# A nanobody against a bacterial PqqD family protein

Target sequence: MSTPNEAPSLETAYRPRAELQSTVMEGEAVIVDLKSNLYFTLNATGTLVWETLERGAPLREAVARLQEHFEVTEAQARADVESLAKELLSSGLIHPRAD

Starting nanobody (VHH): EVQLVESGGGLVEAGGSLRLSCVASGLTFSTYAMAWFRQVPGQEREFVSHITSSGMIAYYADSVKGRFTISRDNAKNAMYLQMNELKPDDTAVYYCAAAFRILTNVADPNLYDFWGQGTQVTVSS

Predicted structure:
Amino acid sequence: MSTPNEAPSLETAYRPRAELQSTVMEGEAVIVDLKSNLYFTLNATGTLVWETLERGAPLREAVARLQEHFEVTEAQARADVESLAKELLSSGLIHPRAD
Amino acid sequence: EVQLVESGGGLVEAGGSLRLSCVASGLTFSTYAMAWFRQVPGQEREFVSHITSSGMIAYYADSVKGRFTISRDNAKNAMYLQMNELKPDDTAVYYCAAAFRILTNVADPNLYDFWGQGTQVTVSS
Repeated sequence: MSTPNEAPSLETAYRPRAELQSTVMEGEAVIVDLKSNLYFTLNATGTLVWETLERGAPLREAVARLQEHFEVTEAQARADVESLAKELLSSGLIHPRAD
Repeated sequence: EVQLVESGGGLVEAGGSLRLSCVASGLTFSTYAMAWFRQVPGQEREFVSHITSSGMIAYYADSVKGRFTISRDNAKNAMYLQMNELKPDDTAVYYCAAAFRILTNVADPNLYDFWGQGTQVTVSS
């Protein structure tokens, strides 16, 4: 079994798990995991990434969106997206799409 | 030097009210999510409430919903917890906490970067 296929990839689209509810207010999101009854909040950076994932877009589009809305380098935006994707995966909030 | 300083604790009769304050310094307050946790000796810290950096979204533990209200004033670098209808089970040391994170599991104390020293709330029956 290969762990690289479970690691974040900028070319991969990830999908929020179906049991989640989310809402956005003033550029900050909350995610409620209905199965575990856990609550997560996302700051402005995280919310923009989350919205990209909800549209089914690959992580590289999230990098572009962060640079469009924030004063960050491409390298920093990439690191933030990769770090967030790892946290979302480990928290069970997203899963990779094969396609 | 980040400092979070709680105040407003004290002794109160069951059914009464208290208002806790947390004043922050050494950080850009408006970029931090904030939370209240509480702890009884011999137990782990228990999540009480969380408020997003903008103040627009707030969350509460089930045990305090409808009785406690979290708020913040970013211009004053302050967070508050209005505690109404207090019960003896609310007796604890209350801590404010701050998180500068992209994703926060609101109830996980390990995800908060800075903590205050705590203020004692004692509710007598």

The site combined strands, loops and a helical surface of the target. In the starting model, the binder's CDR3 backbone hydrogen-bonded to target Tyr39, Thr41 and Asn43, while binder Leu103 sat in a largely hydrophobic patch. CDR2 offered several hydrogen bonds to target Glu28. Numbering is sequential along each chain.

All structures and binding effects described here came from prediction rather than measurement. Each round altered the best design so far, called the parent.

## The CDR3 strand and neighbouring CDR2 contacts

Round 1 put tyrosine in place of Met56 and arginine in place of Asn105, and was predicted to be advantageous. In CDR2, Tyr56 reached target Met25 as well as Glu26. In CDR3, Arg105 added target Leu38 to the existing Phe40 contact. Broader packing may have outweighed the loss of binder Arg101's salt bridge to target Glu87. Both changes were kept.

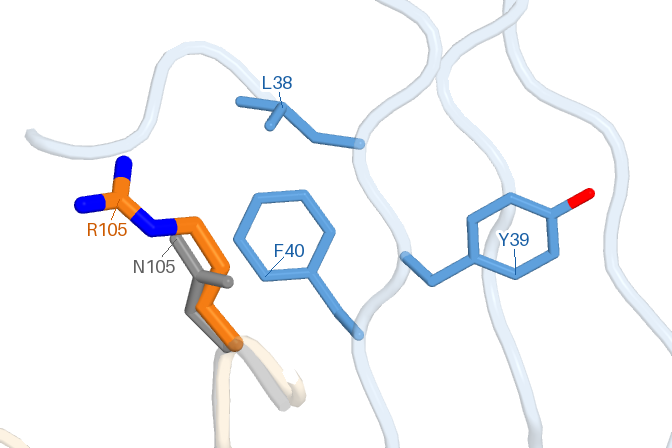
Arginine (orange) in place of Asn105 (gray), beside target Leu38, Tyr39 and Phe40 (blue). The close-ups each come from a single predicted structure, whose polar contacts are dashed; some don't hold up in repeat predictions, and the text doesn't count them.

In round 2, serine in place of Thr52, arginine in place of Ile102 and leucine in place of Thr104 were together predicted to be advantageous. Arg102 traded packing against target Leu84 for a salt bridge with target Asp80. Ser52 still bonded to target Glu28, and Leu104 kept the backbone bond to target Thr41. No single change could be credited, and all three entered the parent.

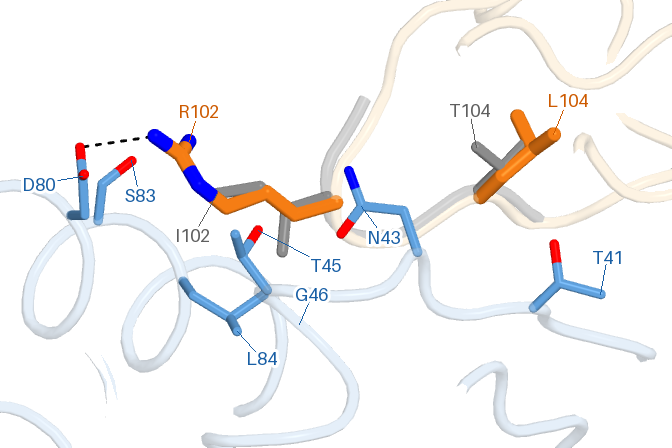
Arginine in place of Ile102 and leucine in place of Thr104, with target Thr41, Asn43, Asp80 and Leu84.

Round 3 tried threonine in place of Ser54, methionine in place of Leu103 and glutamine in place of Leu104, a set predicted to be severely damaging. All three positions kept their partners, although binder Ile57 lost target Met25. The contacts did not explain so large a drop.

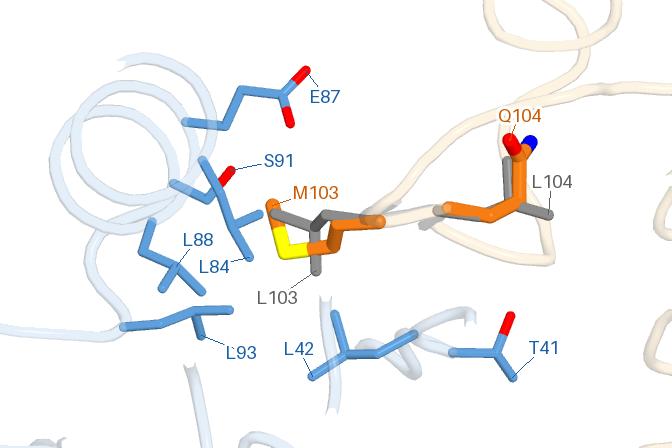
Methionine in place of Leu103 and glutamine in place of Leu104, near target Thr41, Leu42, Leu88 and Leu93.

Isoleucine in place of Arg102 and proline in place of Val106, in round 4, were predicted to be damaging. Ile102 exchanged the salt bridge for contact with target Leu84. Pro106 lost the backbone bond to target Tyr39 and the packing against target Phe40 and Thr41. Proline has no amide hydrogen to donate, which probably made it a poor fit for this strand.

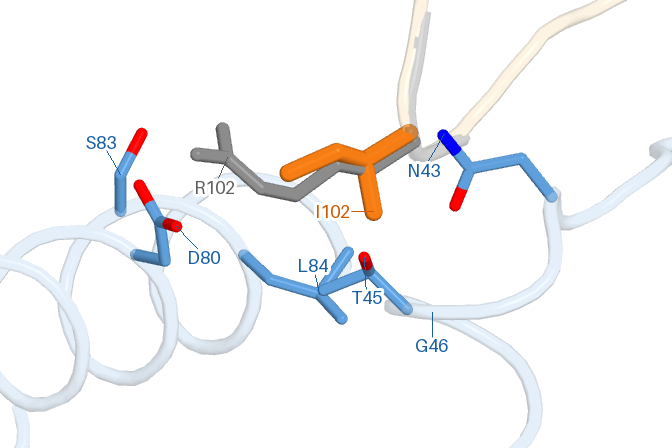
Isoleucine in place of Arg102, beside target Asn43, Asp80 and Leu84.

Round 5 combined asparagine in place of Ser54, tryptophan in place of Leu103 and lysine in place of Leu104. The predicted effect was severely damaging, and no reliable binding arrangement emerged. The parent's Leu103 had nestled among target Phe40, Leu42, Glu87, Leu88 and Leu93, where an indole ring may have been too large.

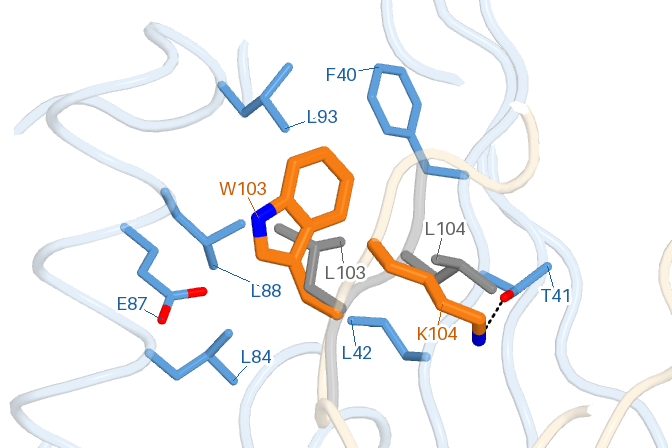
Tryptophan in place of Leu103 and lysine in place of Leu104, with target Phe40, Thr41, Leu42 and Leu88.

With histidine in place of Tyr56 and threonine in place of Leu104, round 6 was predicted to be damaging. His56 still touched target Glu26, and Thr104 kept its backbone bond. Target Thr41 gained a hydrogen bond from binder His50 but lost contact with binder Val106. These small shifts left the cause unclear.

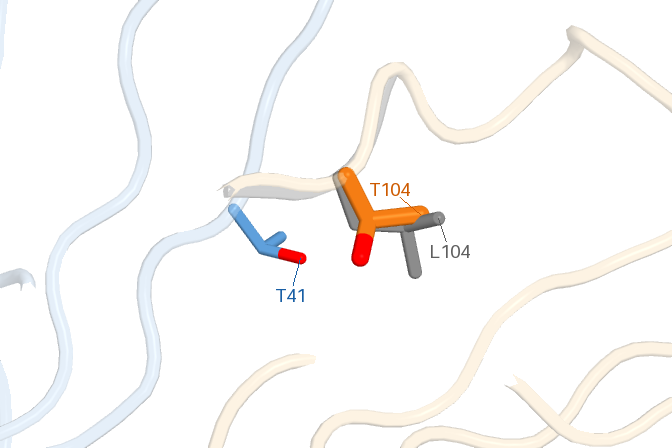
Threonine in place of Leu104, next to target Thr41.

Round 7 introduced glutamine in place of His50, glycine in place of Ser53 and valine in place of Leu103, and was predicted to be severely damaging. The complex could not be modelled with confidence. Glycine removed a hydroxyl that had bonded to target Glu28, and valine may have been too short for the hydrophobic patch. The parent's His50 had also rested against target Thr41.

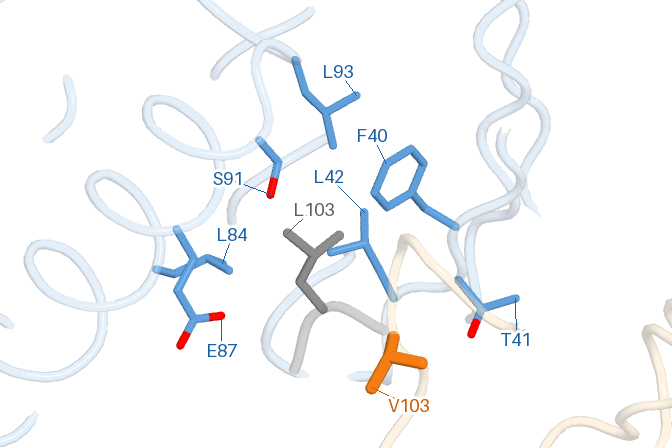
Valine in place of Leu103, overlaid on the parent's pose near target Phe40, Leu42 and Leu93.

For round 8, methionine in place of Leu104 and leucine in place of Arg105 were predicted to be damaging. The backbone bond to target Thr41 and the packing against target Leu38 and Phe40 survived, while binder His50 lost touch with target Thr41. Arginine's charge may have suited this acidic target, but no contact established that.

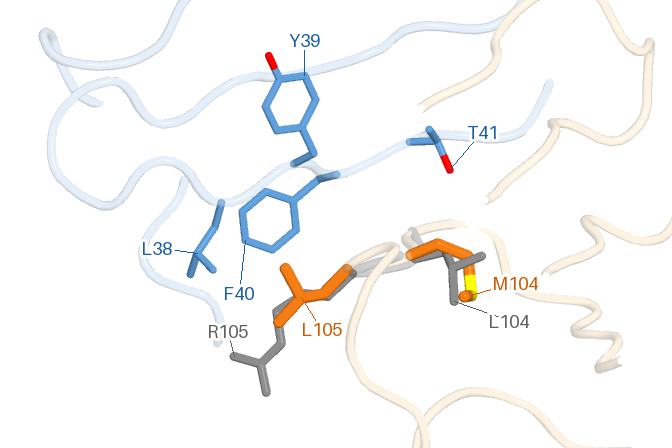
Methionine in place of Leu104 and leucine in place of Arg105, along target Leu38 to Thr41.

## CDR2 and the edges of the site

Round 9, still built on the round 2 design, used tyrosine in place of Ser54, arginine in place of Tyr59 and glycine in place of Leu104. It was predicted to be severely damaging and gave no dependable pose. Crowding near target Glu28, lost aromatic packing against target Tyr39 and a looser CDR3 backbone were all possible causes.

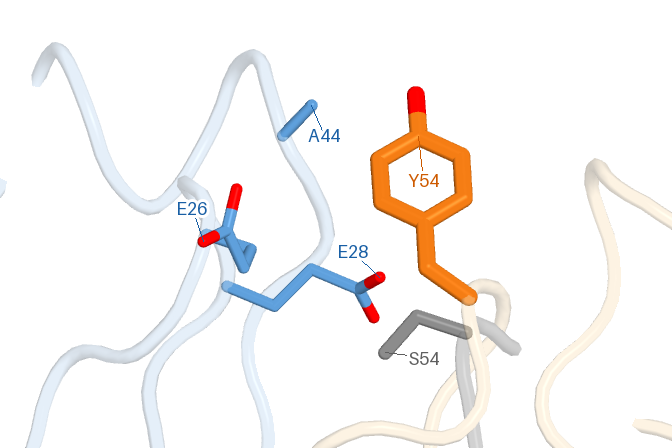
Tyrosine in place of Ser54, near target Glu26, Glu28 and Ala44.

Phenylalanine in place of Tyr56 and serine in place of Arg101 followed in round 10, with a severely damaging predicted effect. Phe56 stayed against target Glu26, but binder Ile57 lost target Met25. Ser101 only grazed target Asn43 and Glu87, without the parent's hydrogen bond to the former. That loss may have mattered, though the missing tyrosine hydroxyl could not be ruled out.

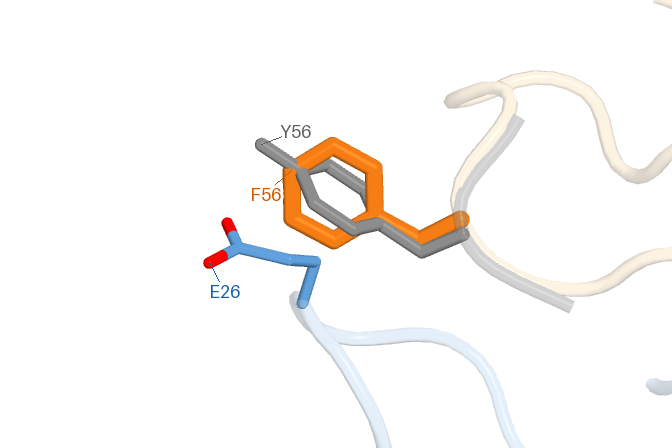
Phenylalanine in place of Tyr56, beside target Glu26.

Round 11 placed alanine in place of Ser54, tyrosine in place of Leu103 and threonine in place of Leu104, and was predicted to be severely damaging. The binder could not be positioned reliably. Alanine removed a hydroxyl partner of target Glu28, and tyrosine may have been too bulky and polar for the patch that leucine had occupied.

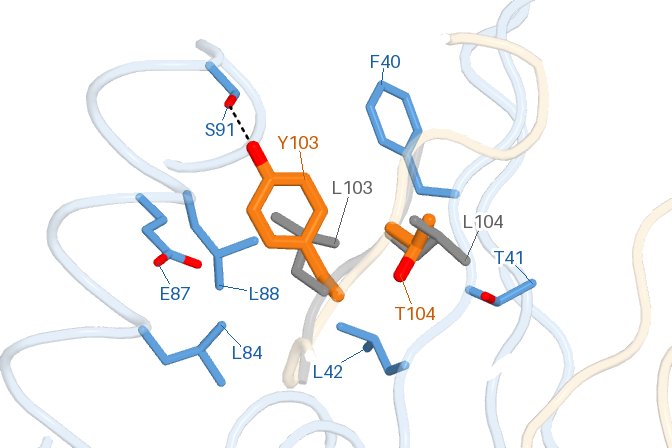
Tyrosine in place of Leu103 and threonine in place of Leu104, with target Phe40, Thr41, Leu42 and Leu88.

In round 12, glycine in place of Ser52 with methionine in place of Leu104 was predicted to be severely damaging. Gly52 lost the hydrogen bond to target Glu28, while Met104 retained its backbone bond to target Thr41. Glycine may have loosened CDR2, but its effect could not be separated from methionine's.

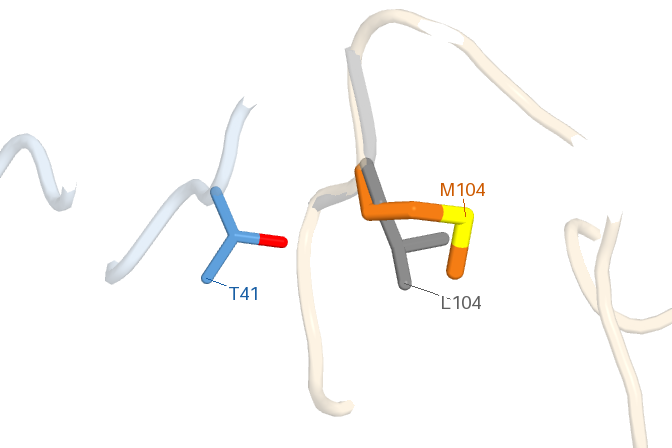
Methionine in place of Leu104, next to target Thr41.

## The two ends of the CDR3 strand

Round 13 paired threonine in place of Tyr59 with isoleucine in place of Arg102, and was predicted to be advantageous. The smaller Thr59 still touched target Tyr39, and binder Ile57 gained target Ala29. Ile102 gave up the salt bridge to target Asp80 and packed against target Leu84. Closer nonpolar packing may have compensated for the lost charge pair. This design became the parent.

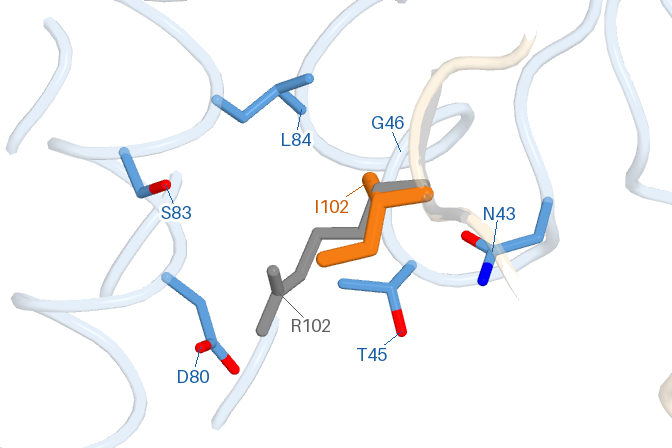
Isoleucine in place of Arg102, with target Asn43, Asp80 and Leu84.

Alanine in place of Ser52 and valine in place of Ile102, in round 14, were predicted to be tolerated, leaving the design about level with the parent. Val102 preserved the contacts with target Asn43 and Leu84. Ala52 lost the hydrogen bond to target Glu28, suggesting that this bond was dispensable here. Neither change was carried forward.

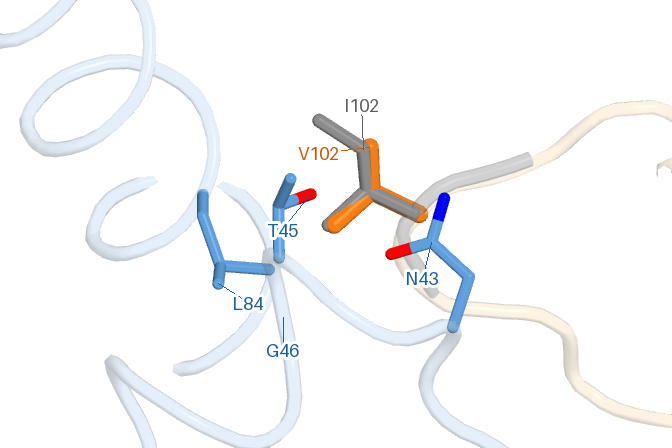
Valine in place of Ile102, beside target Asn43 and Leu84.

Round 15 tried arginine in place of Ile102 and isoleucine in place of Val106, a pair predicted to be damaging. Arg102 formed salt bridges with target Asp80 and Glu87 and a hydrogen bond with target Ser83, while Ile106 reached target Thr41. However, binder positions 57, 59 and 102 lost their packing against target Ala29, Tyr39 and Leu84, respectively. The new polar contacts apparently did not make up for this.

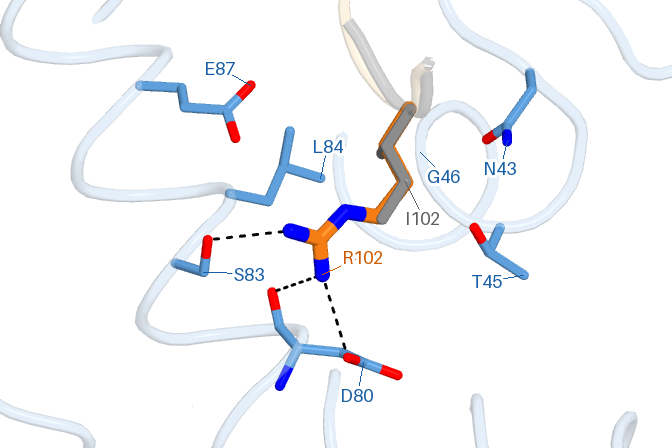
Arginine in place of Ile102, near target Asp80, Ser83, Leu84 and Glu87.

In round 16, alanine in place of Ser52 and glycine in place of Val106 were predicted to be severely damaging. The binder shifted, neither residue held a consistent contact, and the backbone bond to target Tyr39 disappeared. Because Ala52 had been tolerated in round 14, the flexible glycine was the likelier cause.

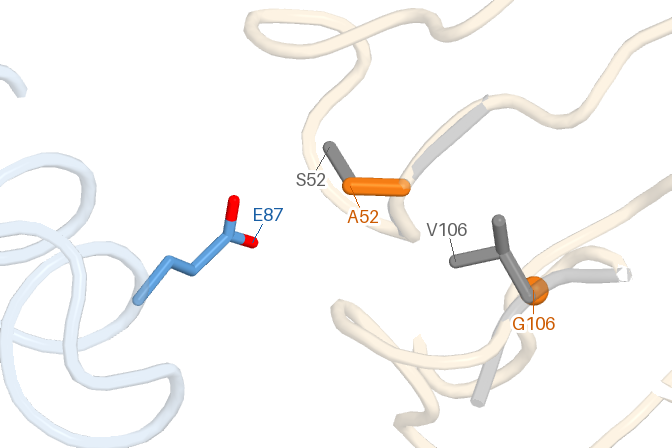
Glycine in place of Val106 and alanine in place of Ser52, with the parent overlaid on the new pose and target Glu87 drawn.

## The interface as a whole

The round 13 design was the best overall, with a confidently modelled interface and far better predicted binding than the start. It carried Ser52, Tyr56, Thr59, Leu104 and Arg105, with position 102 back at isoleucine.

Final sequence: EVQLVESGGGLVEAGGSLRLSCVASGLTFSTYAMAWFRQVPGQEREFVSHISSSGYIATYADSVKGRFTISRDNAKNAMYLQMNELKPDDTAVYYCAAAFRILLRVADPNLYDFWGQGTQVTVSS

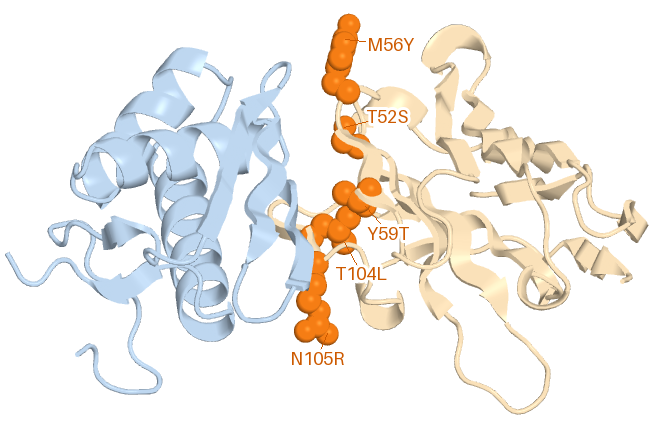
The final complex, with the target pale blue, the binder pale orange and side chains that differ from the start as orange spheres.

The predictions favored a binder whose backbone at 102, 104 and 106 paired with target Asn43, Thr41 and Tyr39, with Leu103 filling the hydrophobic patch. They supported leucine at 104, valine at 106 and arginine at 105, lying across target Leu38 and Phe40. Isoleucine or valine at 102 suited target Leu84, whereas designs adding arginine there had mixed outcomes. In CDR2, the favored pattern was small hydroxyl side chains at 53 and 54 for target Glu28, with packing from Tyr56, Ile57 and Thr59.

The predictions disfavored designs that replaced Leu103 or Arg101, introduced glycine into either contact loop, or put proline at 106. Every round combined changes, so these preferences for individual positions remain inferences.